Antibody variants against UPF0213 protein H16_B0156

The target is UPF0213 protein H16_B0156 from Cupriavidus necator: MSADSAWYLYLLECTGDSIYTGITTDVARRFAEHLSGKGAKYTRSRKPIRVLGQLRFDTKSEALKAEIEIKRLSSTQKRAFCAQLPATEPAR

The starting Fv, with its heavy (HC) and light (LC) chains each numbered sequentially: VH: QVQLQQSGPRLVRPSQTLSLTCAISGDSVTSKLIAWSWIRQSPSRGLEWLGRTAYNNRWQNDYAVSVKSRITVNPDTSRNQFTLQLNSVTPEDTALYYCARNSLIKWAFYIWGQGTLVTVSS VL: QSALTQPASVSGSPGQSITISCTGTSSEFVDDEFISWYQQHPDKAPKVLLYELSKRPSGVSSRFSGSKSGNTASLTISGLQAEDQADYHCSSLGKNNQQVFGGGTKLTVL

Co-folded model of the target and the binder:
């Protein structure tokens, strides 16, 4: 049994009025990878600015299903969705 | 087959608090990507969204500007329901009140309660 | 607060096509895909007809279609049937996460 199995859907505000959507087990680590250019092809050409929002799921399957739905949204819709999420808490 | 069942009093006196309950079956009030809303309908104003509560790791509430100072929407996870509380009512709050389930990613109200007509009068 | 503007009533004969308009400001129509339409028969709760401007949920007839031009969204009902006699409401998520509805349109089938 492991608390380490939690998965997060996360959205990054990027340059050019664009929003990157992904899933990970550790949002802070993944964001740092995106910032350093080691994340995804998308964020190498559209620099990440901040974590716009995140949402925890109990399983990877649930997070993947949510990712599919969220990736279909426009940037405006993604911002409206994130505005309805709780503010991101600092680490610890 | 999510269903919403409303309950609460149908007559409220001016200055009192209007309280309504919406019980959820076939879903959870804590379902992610879902919000639980209150909407009312009157002949003079048609449908009017009042507010919502949503659980996405923490509770978030949003209220219509027109009622923000008087409204509270309270989830109850143990009873799998959510309530509307509208303080300091006047006869202009007389309306048919609905609860509704809306998607935070499809932007529509897919499932509605049966409606409760609340009259505010002396 | 404010309401989207709909005609109070429209009418049509069986088999005709009719259109119901819904006009909002730019602050009410921040994104076309926030627009939805609802059908409401007497003494019944509203039922979603269209979401994201023009998408039909499962079970909604293809006779119902949605579009938008400028700040006016339109619901078109083709092949009008007696059962289409109802109230119709538009809605949008506006600025500052304020959900707004239109005033409603009563459709009479002659």
């Amino acid at each position: 049994m492991s608390a380490d199995s939690a998965w997060y859907l996360y959205l990054l505000e990027c340059t050019g009025d664009s929003i990157y959507t992904g899933i990970t087990t550790d949002v802070a680590r993944r964001f740092a990878e995106h910032l350093s250019g080691k994340g995804a092809k998308y964020t190498r050409s559209r620099k990440p600015i901040r974590v716009l929002g995140q949402l925890r799921f109990d399983t990877k399957s649930e997070a993947l299903k949510a990712e599919i739905e969220i990736k279909r949204l426009s940037s405006t819709q993604k911002r409206a969705f994130c505005a309805q999420l709780p503010a991101t808490e600092p680490a610890r | 087959q999510v269903q919403l069942q409303q309950s609460g009093p149908r007559l409220v006196r001016p200055s009192q608090t209007l309280s309504l309950t919406c019980a959820i079956s076939g879903d959870s009030v804590t379902s992610k990507l879902i919000a639980w809303s209150w909407i009312r309908q009157s002949p003079s104003r048609g449908l009017e969204w009042l507010g919502r509560t949503a659980y996405n790791n923490r509770w978030q509430n949003d209220y219509a500007v027109s009622v923000k100072s008087r409204i509270t929407v309270n989830p109850d996870t143990s009873r799998n329901q959510f309530t509307l509380q509208l303080n300091s009512v006047t006869p202009e709050d007389t309306a048919l009140y609905y609860c509704a389930r809306n998607s935070l990613i499809k932007w529509a109200f897919y499932i509605w309660g049966q409606g409760t007509l609340v009259t505010v009068s002396s | 607060q404010s309401a989207l503007t709909q005609p109070a009533s429209v009418s049509g004969s069986p088999g005709q096509s009719i259109t119901i308009s819904c006009t909002g400001t730019s602050s009410e129509f921040v994104d076309d895909e926030f627009i939805s339409w609802y059908q409401q028969h007497p003494d019944k709760a509203p039922k979603v007809l269209l979401y994201e401007l023009s998408k039909r949920p499962s079970g909604v007839s293809s006779r119902f279609s949605g579009s938008k031009s400028g700040n006016t969204a339109s619901l078109t009902i083709s092949g009008l049937q007696a059962e289409d006699q109802a109230d119709y409401h538009c809605s949008s998520l506006g600025k500052n996460n304020q959900q707004v509805f239109g005033g409603g349109t009563k459709l009479t089938v002659l």

All structures and effects on binding come from a computational model, not from measurement.

Variant 1. HC Gln60Lys, in CDR-H2, makes the antibody more likely to bind than the starting design, by the model. Lysine keeps glutamine's contacts with target loop residues Leu85 and Pro86 and adds a hydrogen bond to the backbone of target Ala83. Its long, flexible side chain probably helps by reaching an exposed carbonyl near the helix end. This variant becomes the incumbent, the best design so far.

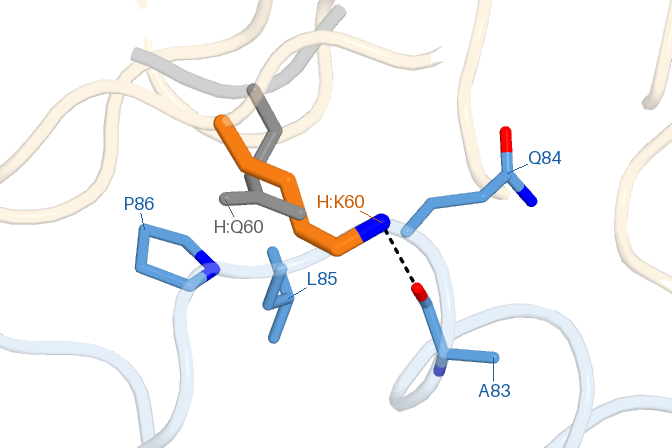
HC Gln60Lys beside target Ala83, Gln84, Leu85 and Pro86, with the old side chain gray, the new one orange and the target blue. Dashes in these pictures mark polar contacts in a single prediction; some don't hold up in repeat predictions, and the text doesn't count them.

Variant 2. With HC Lys32Leu in CDR-H1 and HC Leu104Tyr in CDR-H3, predicted binding is far less likely. In the incumbent, the lysine hydrogen-bonds to the backbone of target Arg56 and lies against Leu55 and Phe57, while the leucine meets target Phe81 and Gln84. The model cannot place the variant reliably, so its contacts are unknown, and neither substitution can be blamed alone. Both are dropped.

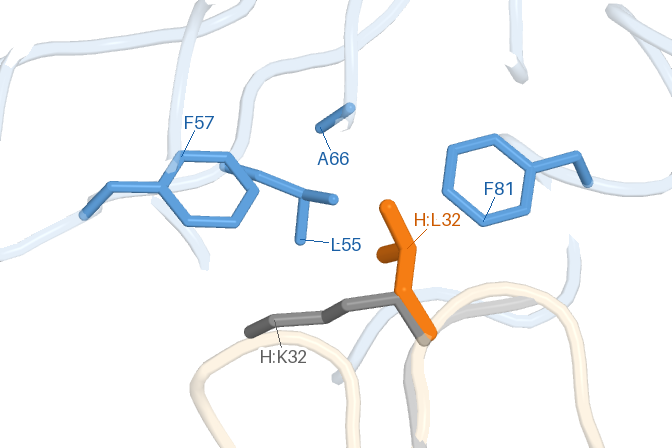
HC Lys32Leu near target Leu55, Phe57, Ala66 and Phe81, with the old binder laid onto the new pose.

Variant 3. HC Lys32Ile is less likely to bind, by the model, and is set aside. Isoleucine still touches target Leu55 and Phe57 but has no amine to bond with the Arg56 backbone. That polar link appears to matter, although other contacts shift too: a new salt bridge from HC Arg58 to target Glu89 does not rescue the variant.

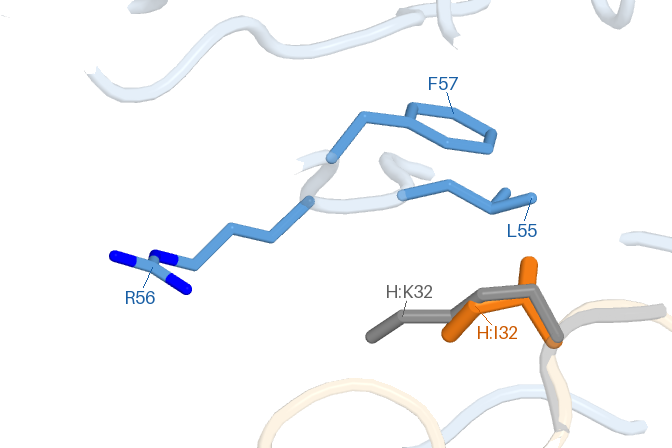
HC Lys32Ile with target Leu55, Arg56 and Phe57.

Variant 4. HC Ile105Leu, in CDR-H3, leaves the predicted chance of binding about the same. Both isomers contact target Glu69 and Phe81, while leucine exchanges Leu73 for Ile70. Trading one hydrophobic neighbour for another plausibly changes little here. The incumbent stays.

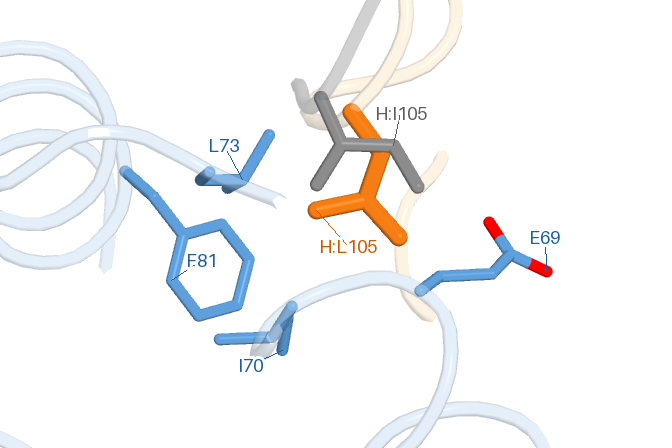
HC Ile105Leu among target Glu69, Ile70, Leu73 and Phe81.

Variant 5. Combining HC Ala54Leu, HC Trp107Phe and LC Asp31Ser makes binding more likely in the model. In CDR-H3, the smaller phenylalanine ring stays against target helix residues Gln77 and Ala80 but gives up Phe81. The CDR-H2 leucine only grazes target Gln84 and Pro86, and the CDR-L1 serine has less contact with target Thr76 than aspartate does. The gain may be indirect: new hydrogen bonds join HC Lys60 to the target Gln84 backbone and LC Glu52 to target Gln77, while LC Glu33 switches from target Gln77 to Ser74. No single substitution can be credited, and all three carry forward.

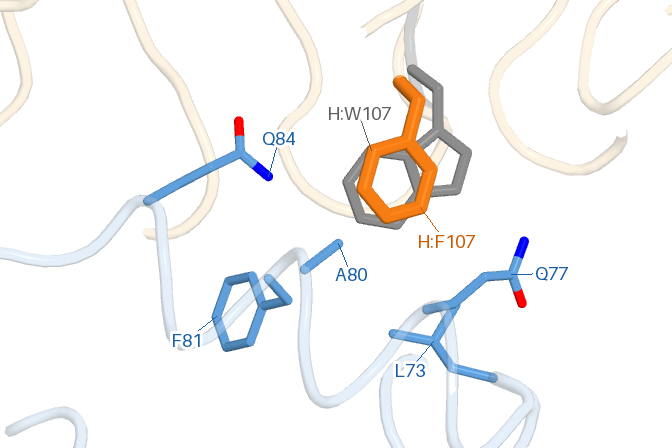
HC Trp107Phe with target Leu73, Gln77, Ala80, Phe81 and Gln84.

Variant 6. LC Glu28Leu, in CDR-L1, is about as likely to bind as the incumbent, by the model. Neither side chain makes lasting contact with the target, which may be why removing the charge matters so little. It is not kept.

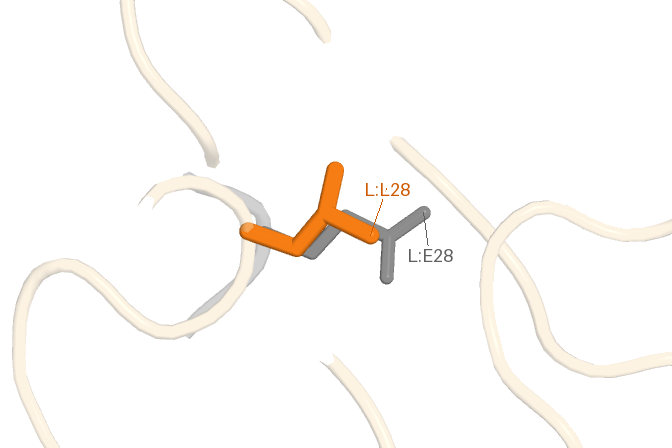
LC Glu28Leu, with no target residue close enough to draw.

Variant 7. HC Ser103Asp, HC Ile105Leu and LC Leu93Phe together bring no clear change in predicted binding. The aspartate, like the serine, stays off the target, and the leucine trades target Glu69 for Ile70. In CDR-L3, phenylalanine turns a glancing contact with target Gln84 into a fuller one, but HC Leu104 loses its packing there. Gains and losses may cancel, and the incumbent stands.

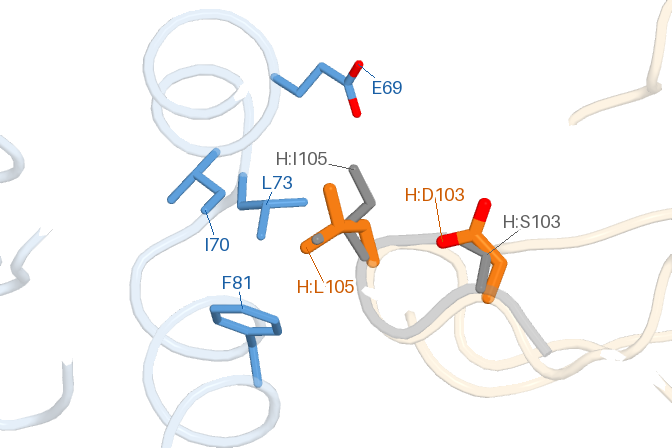
HC Ile105Leu and HC Ser103Asp, shown with target Glu69, Ile70, Leu73 and Phe81.

Variant 8. HC Lys32Trp lowers the modelled likelihood of binding and is dropped. The large ring spreads over target Leu55, Phe57 and Ala66, but the hydrogen bond to the Arg56 backbone disappears. Together with the isoleucine result, this suggests that hydrophobic contact cannot replace lysine's bond to the strand.

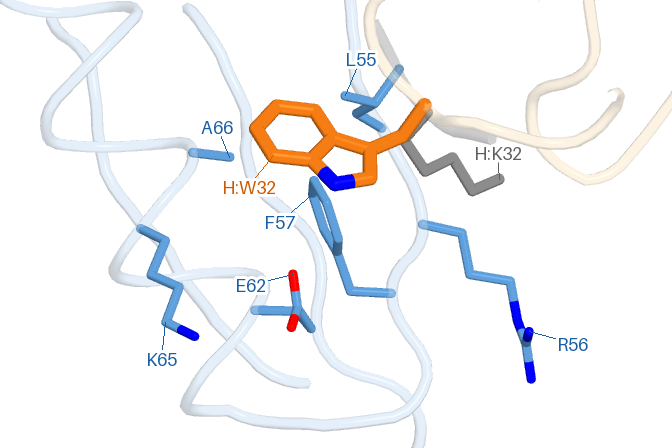
HC Lys32Trp near target Leu55, Arg56, Phe57 and Ala66.

Variant 9. For LC Val30Gly with LC Leu93Phe, the model finds binding about equally likely. LC position 30 has no stable target contact in either form. Phenylalanine again settles against target Gln84, while hydrogen bonds from HC Arg58 to the target Ala87 backbone and from LC Glu52 to target Gln77 are lost, perhaps offsetting it. Neither substitution is kept.

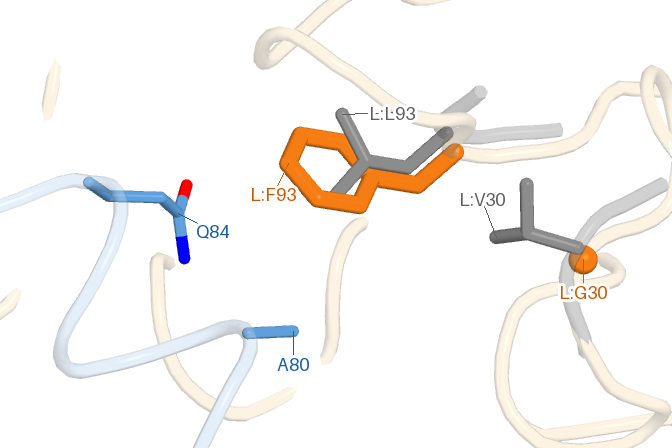
LC Leu93Phe and LC Val30Gly, shown with target Ala80 and Gln84.

Variant 10. HC Ile34Val and LC Ser31Asn leave the prediction essentially level. Neither residue at HC position 34 engages the target, while asparagine reaches target Thr76 more fully than serine. LC Glu52 swaps its bond to target Gln77 for a salt bridge with Arg72, but that arginine also lies near LC Lys55, where repulsion may cancel any benefit. The incumbent is unchanged.

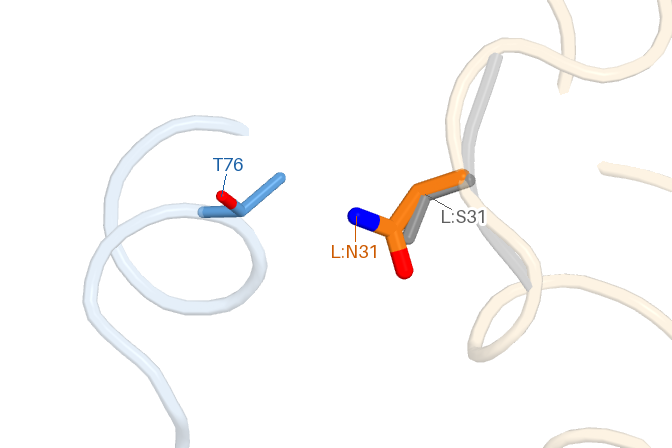
LC Ser31Asn beside target Thr76.

Variant 11. Pairing HC Asn57Ser with LC Leu93Phe makes the antibody slightly more likely to bind, by the model. The CDR-H2 serine, like asparagine, only brushes target Arg56, so the visible change is the ring resting on target Gln84. That contact may help, but it also appears in variants 7 and 9 without a net gain, so the small advance belongs to the pair. Both enter the incumbent.

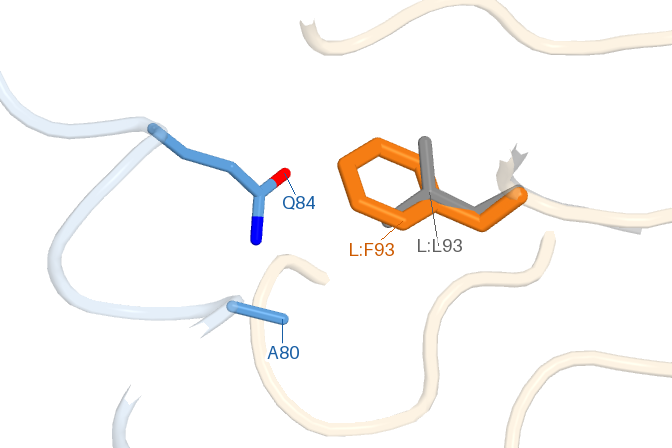
LC Leu93Phe with target Ala80 and Gln84.

Variant 12. HC Leu33Ile, LC Gly94Leu and LC Asn96Gly hardly move the computed likelihood of binding. The isoleucine in CDR-H1 keeps target Phe81 but loses Leu55, and the two CDR-L3 positions remain outside the interface. Bonds to the backbone of target Ala83 and Ala87 also go, so the contacts do not readily explain the even result. None of the three is adopted.

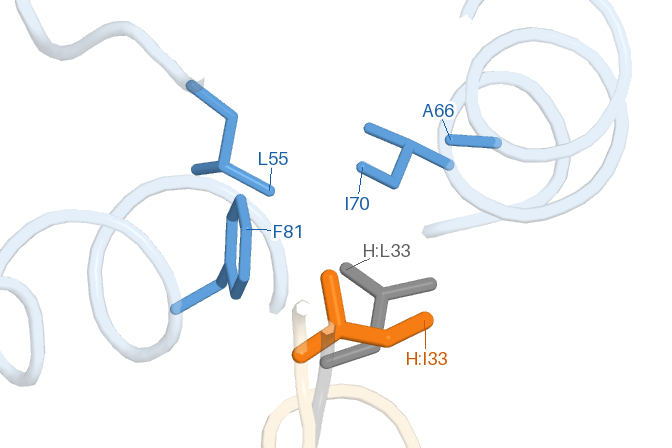
HC Leu33Ile among target Leu55, Ala66, Ile70 and Phe81.

Variant 13. A variant carrying HC Ile105Leu and LC Ser31Asn is less likely to bind, by the model. Leucine keeps target Phe81 and gains Ile70 but leaves both Glu69 and Leu73, while asparagine again meets target Thr76. HC Arg58 also loses its packing with target Pro86. Each substitution appears earlier in neutral variants, so the cost may depend on their combination or on the changed background. Both are discarded.

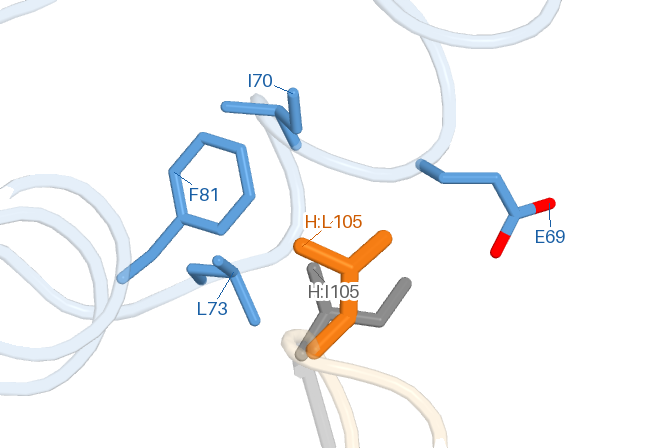
HC Ile105Leu with target Glu69, Ile70, Leu73 and Phe81.

Variant 14. With HC Asn56Leu, in CDR-H2, the model rates binding less likely. Asparagine hydrogen-bonds to the backbone of target strand residues Gln54 and Arg56. Leucine keeps the contacts with target Leu55 and Pro86 and adds Leu85, but cannot make those bonds, and HC Lys60 loses its backbone bonds as well. The amide probably anchors this loop, and the incumbent retains it.

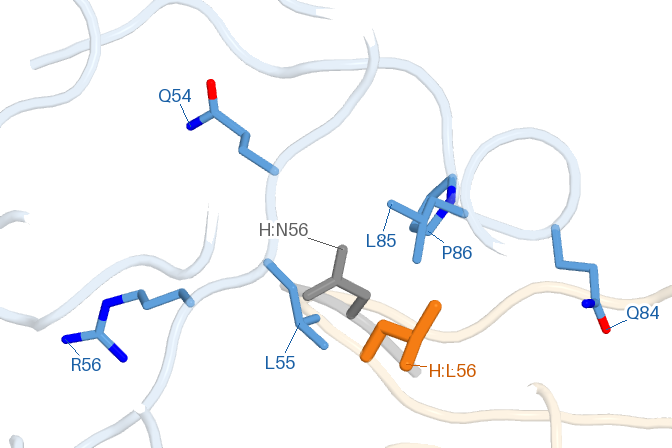
HC Asn56Leu with target Gln54, Leu55, Arg56, Leu85 and Pro86.

Variant 15. HC Lys60Asn, HC Leu104His and LC Glu33Asn together are predicted to make binding far less likely. In the incumbent, the lysine bonds to the backbone of target Ala83 and Gln84, the leucine rests on target Phe81 and Gln84, and the glutamate bonds to target Ser74. No dependable complex emerges for the variant. Shorter polar side chains and a lost hydrophobic contact are plausible causes that cannot be separated. All three are rejected.

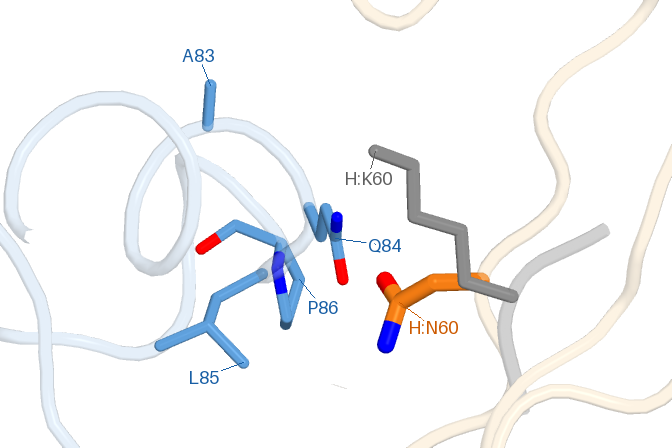
HC Lys60Asn with target Ala83, Gln84, Leu85 and Pro86.

Variant 16. HC Arg52Tyr plus HC Phe107Asn gives an antibody less likely to bind, by the model. Tyrosine still touches target Gln84 but lacks arginine's hydrogen bond to it, and the small, polar asparagine loses the ring's hold on target Gln77 and Ala80. HC Lys32, Lys60 and Leu104 also lose hydrogen bonds, suggesting a wider loosening that either substitution could cause. The incumbent remains.

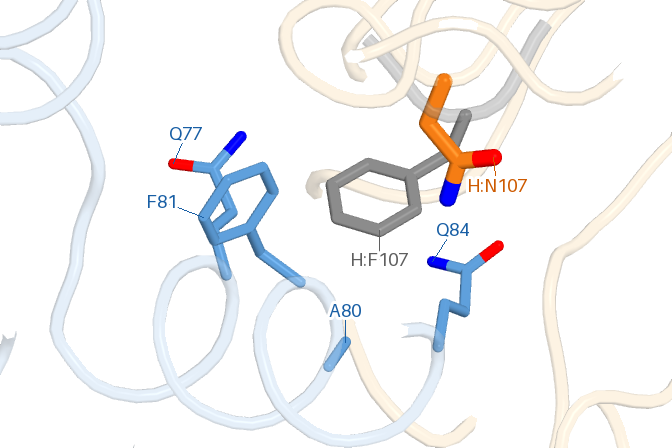
HC Phe107Asn with target Gln77, Ala80, Phe81 and Gln84.

The best design overall is variant 11, which the model finds far more likely to bind than the start. It carries HC Ala54Leu, Asn57Ser, Gln60Lys and Trp107Phe, with LC Asp31Ser and Leu93Phe: VH: QVQLQQSGPRLVRPSQTLSLTCAISGDSVTSKLIAWSWIRQSPSRGLEWLGRTLYNSRWKNDYAVSVKSRITVNPDTSRNQFTLQLNSVTPEDTALYYCARNSLIKFAFYIWGQGTLVTVSS VL: QSALTQPASVSGSPGQSITISCTGTSSEFVSDEFISWYQQHPDKAPKVLLYELSKRPSGVSSRFSGSKSGNTASLTISGLQAEDQADYHCSSFGKNNQQVFGGGTKLTVL

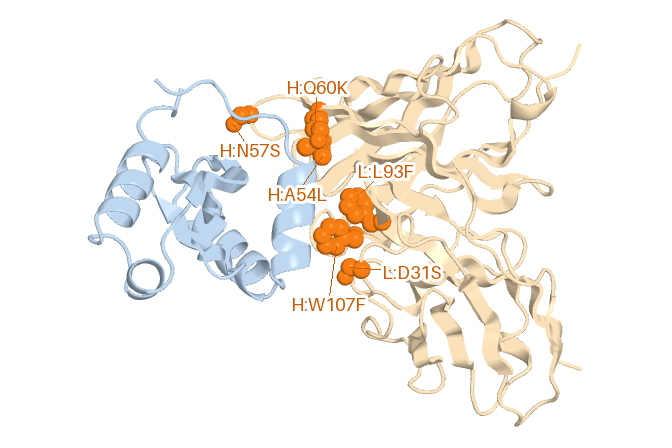
The final complex, with the target pale blue, the binder pale orange and side chains that differ from the start as orange spheres.

The predictions favor polar side chains that reach the target's exposed backbone. Single substitutions give the clearest support to HC Lys32 and Asn56 at the target strand from Gln54 to Arg56, and to HC Lys60 at the helix end around target Ala83 and Gln84.

They also favor aliphatic residues at HC positions 33, 104 and 105 around target Phe81, and a ring at HC position 107 against target Gln77 and Ala80. HC Arg52 and LC Phe93 meet target Gln84, while LC Glu33 and Glu52 hydrogen-bond to target Ser74 and Gln77, respectively. These preferences are less certain, resting mostly on grouped substitutions or modelled contacts alone.

By the model, the main thing to avoid is trading a backbone hydrogen bond for hydrophobic bulk at HC position 32 or 56. Replacing HC Leu104 with a polar aromatic residue also calls for caution, since both of the largest predicted losses include such a change, though never alone. Substitutions at positions away from the target show no clear predicted benefit.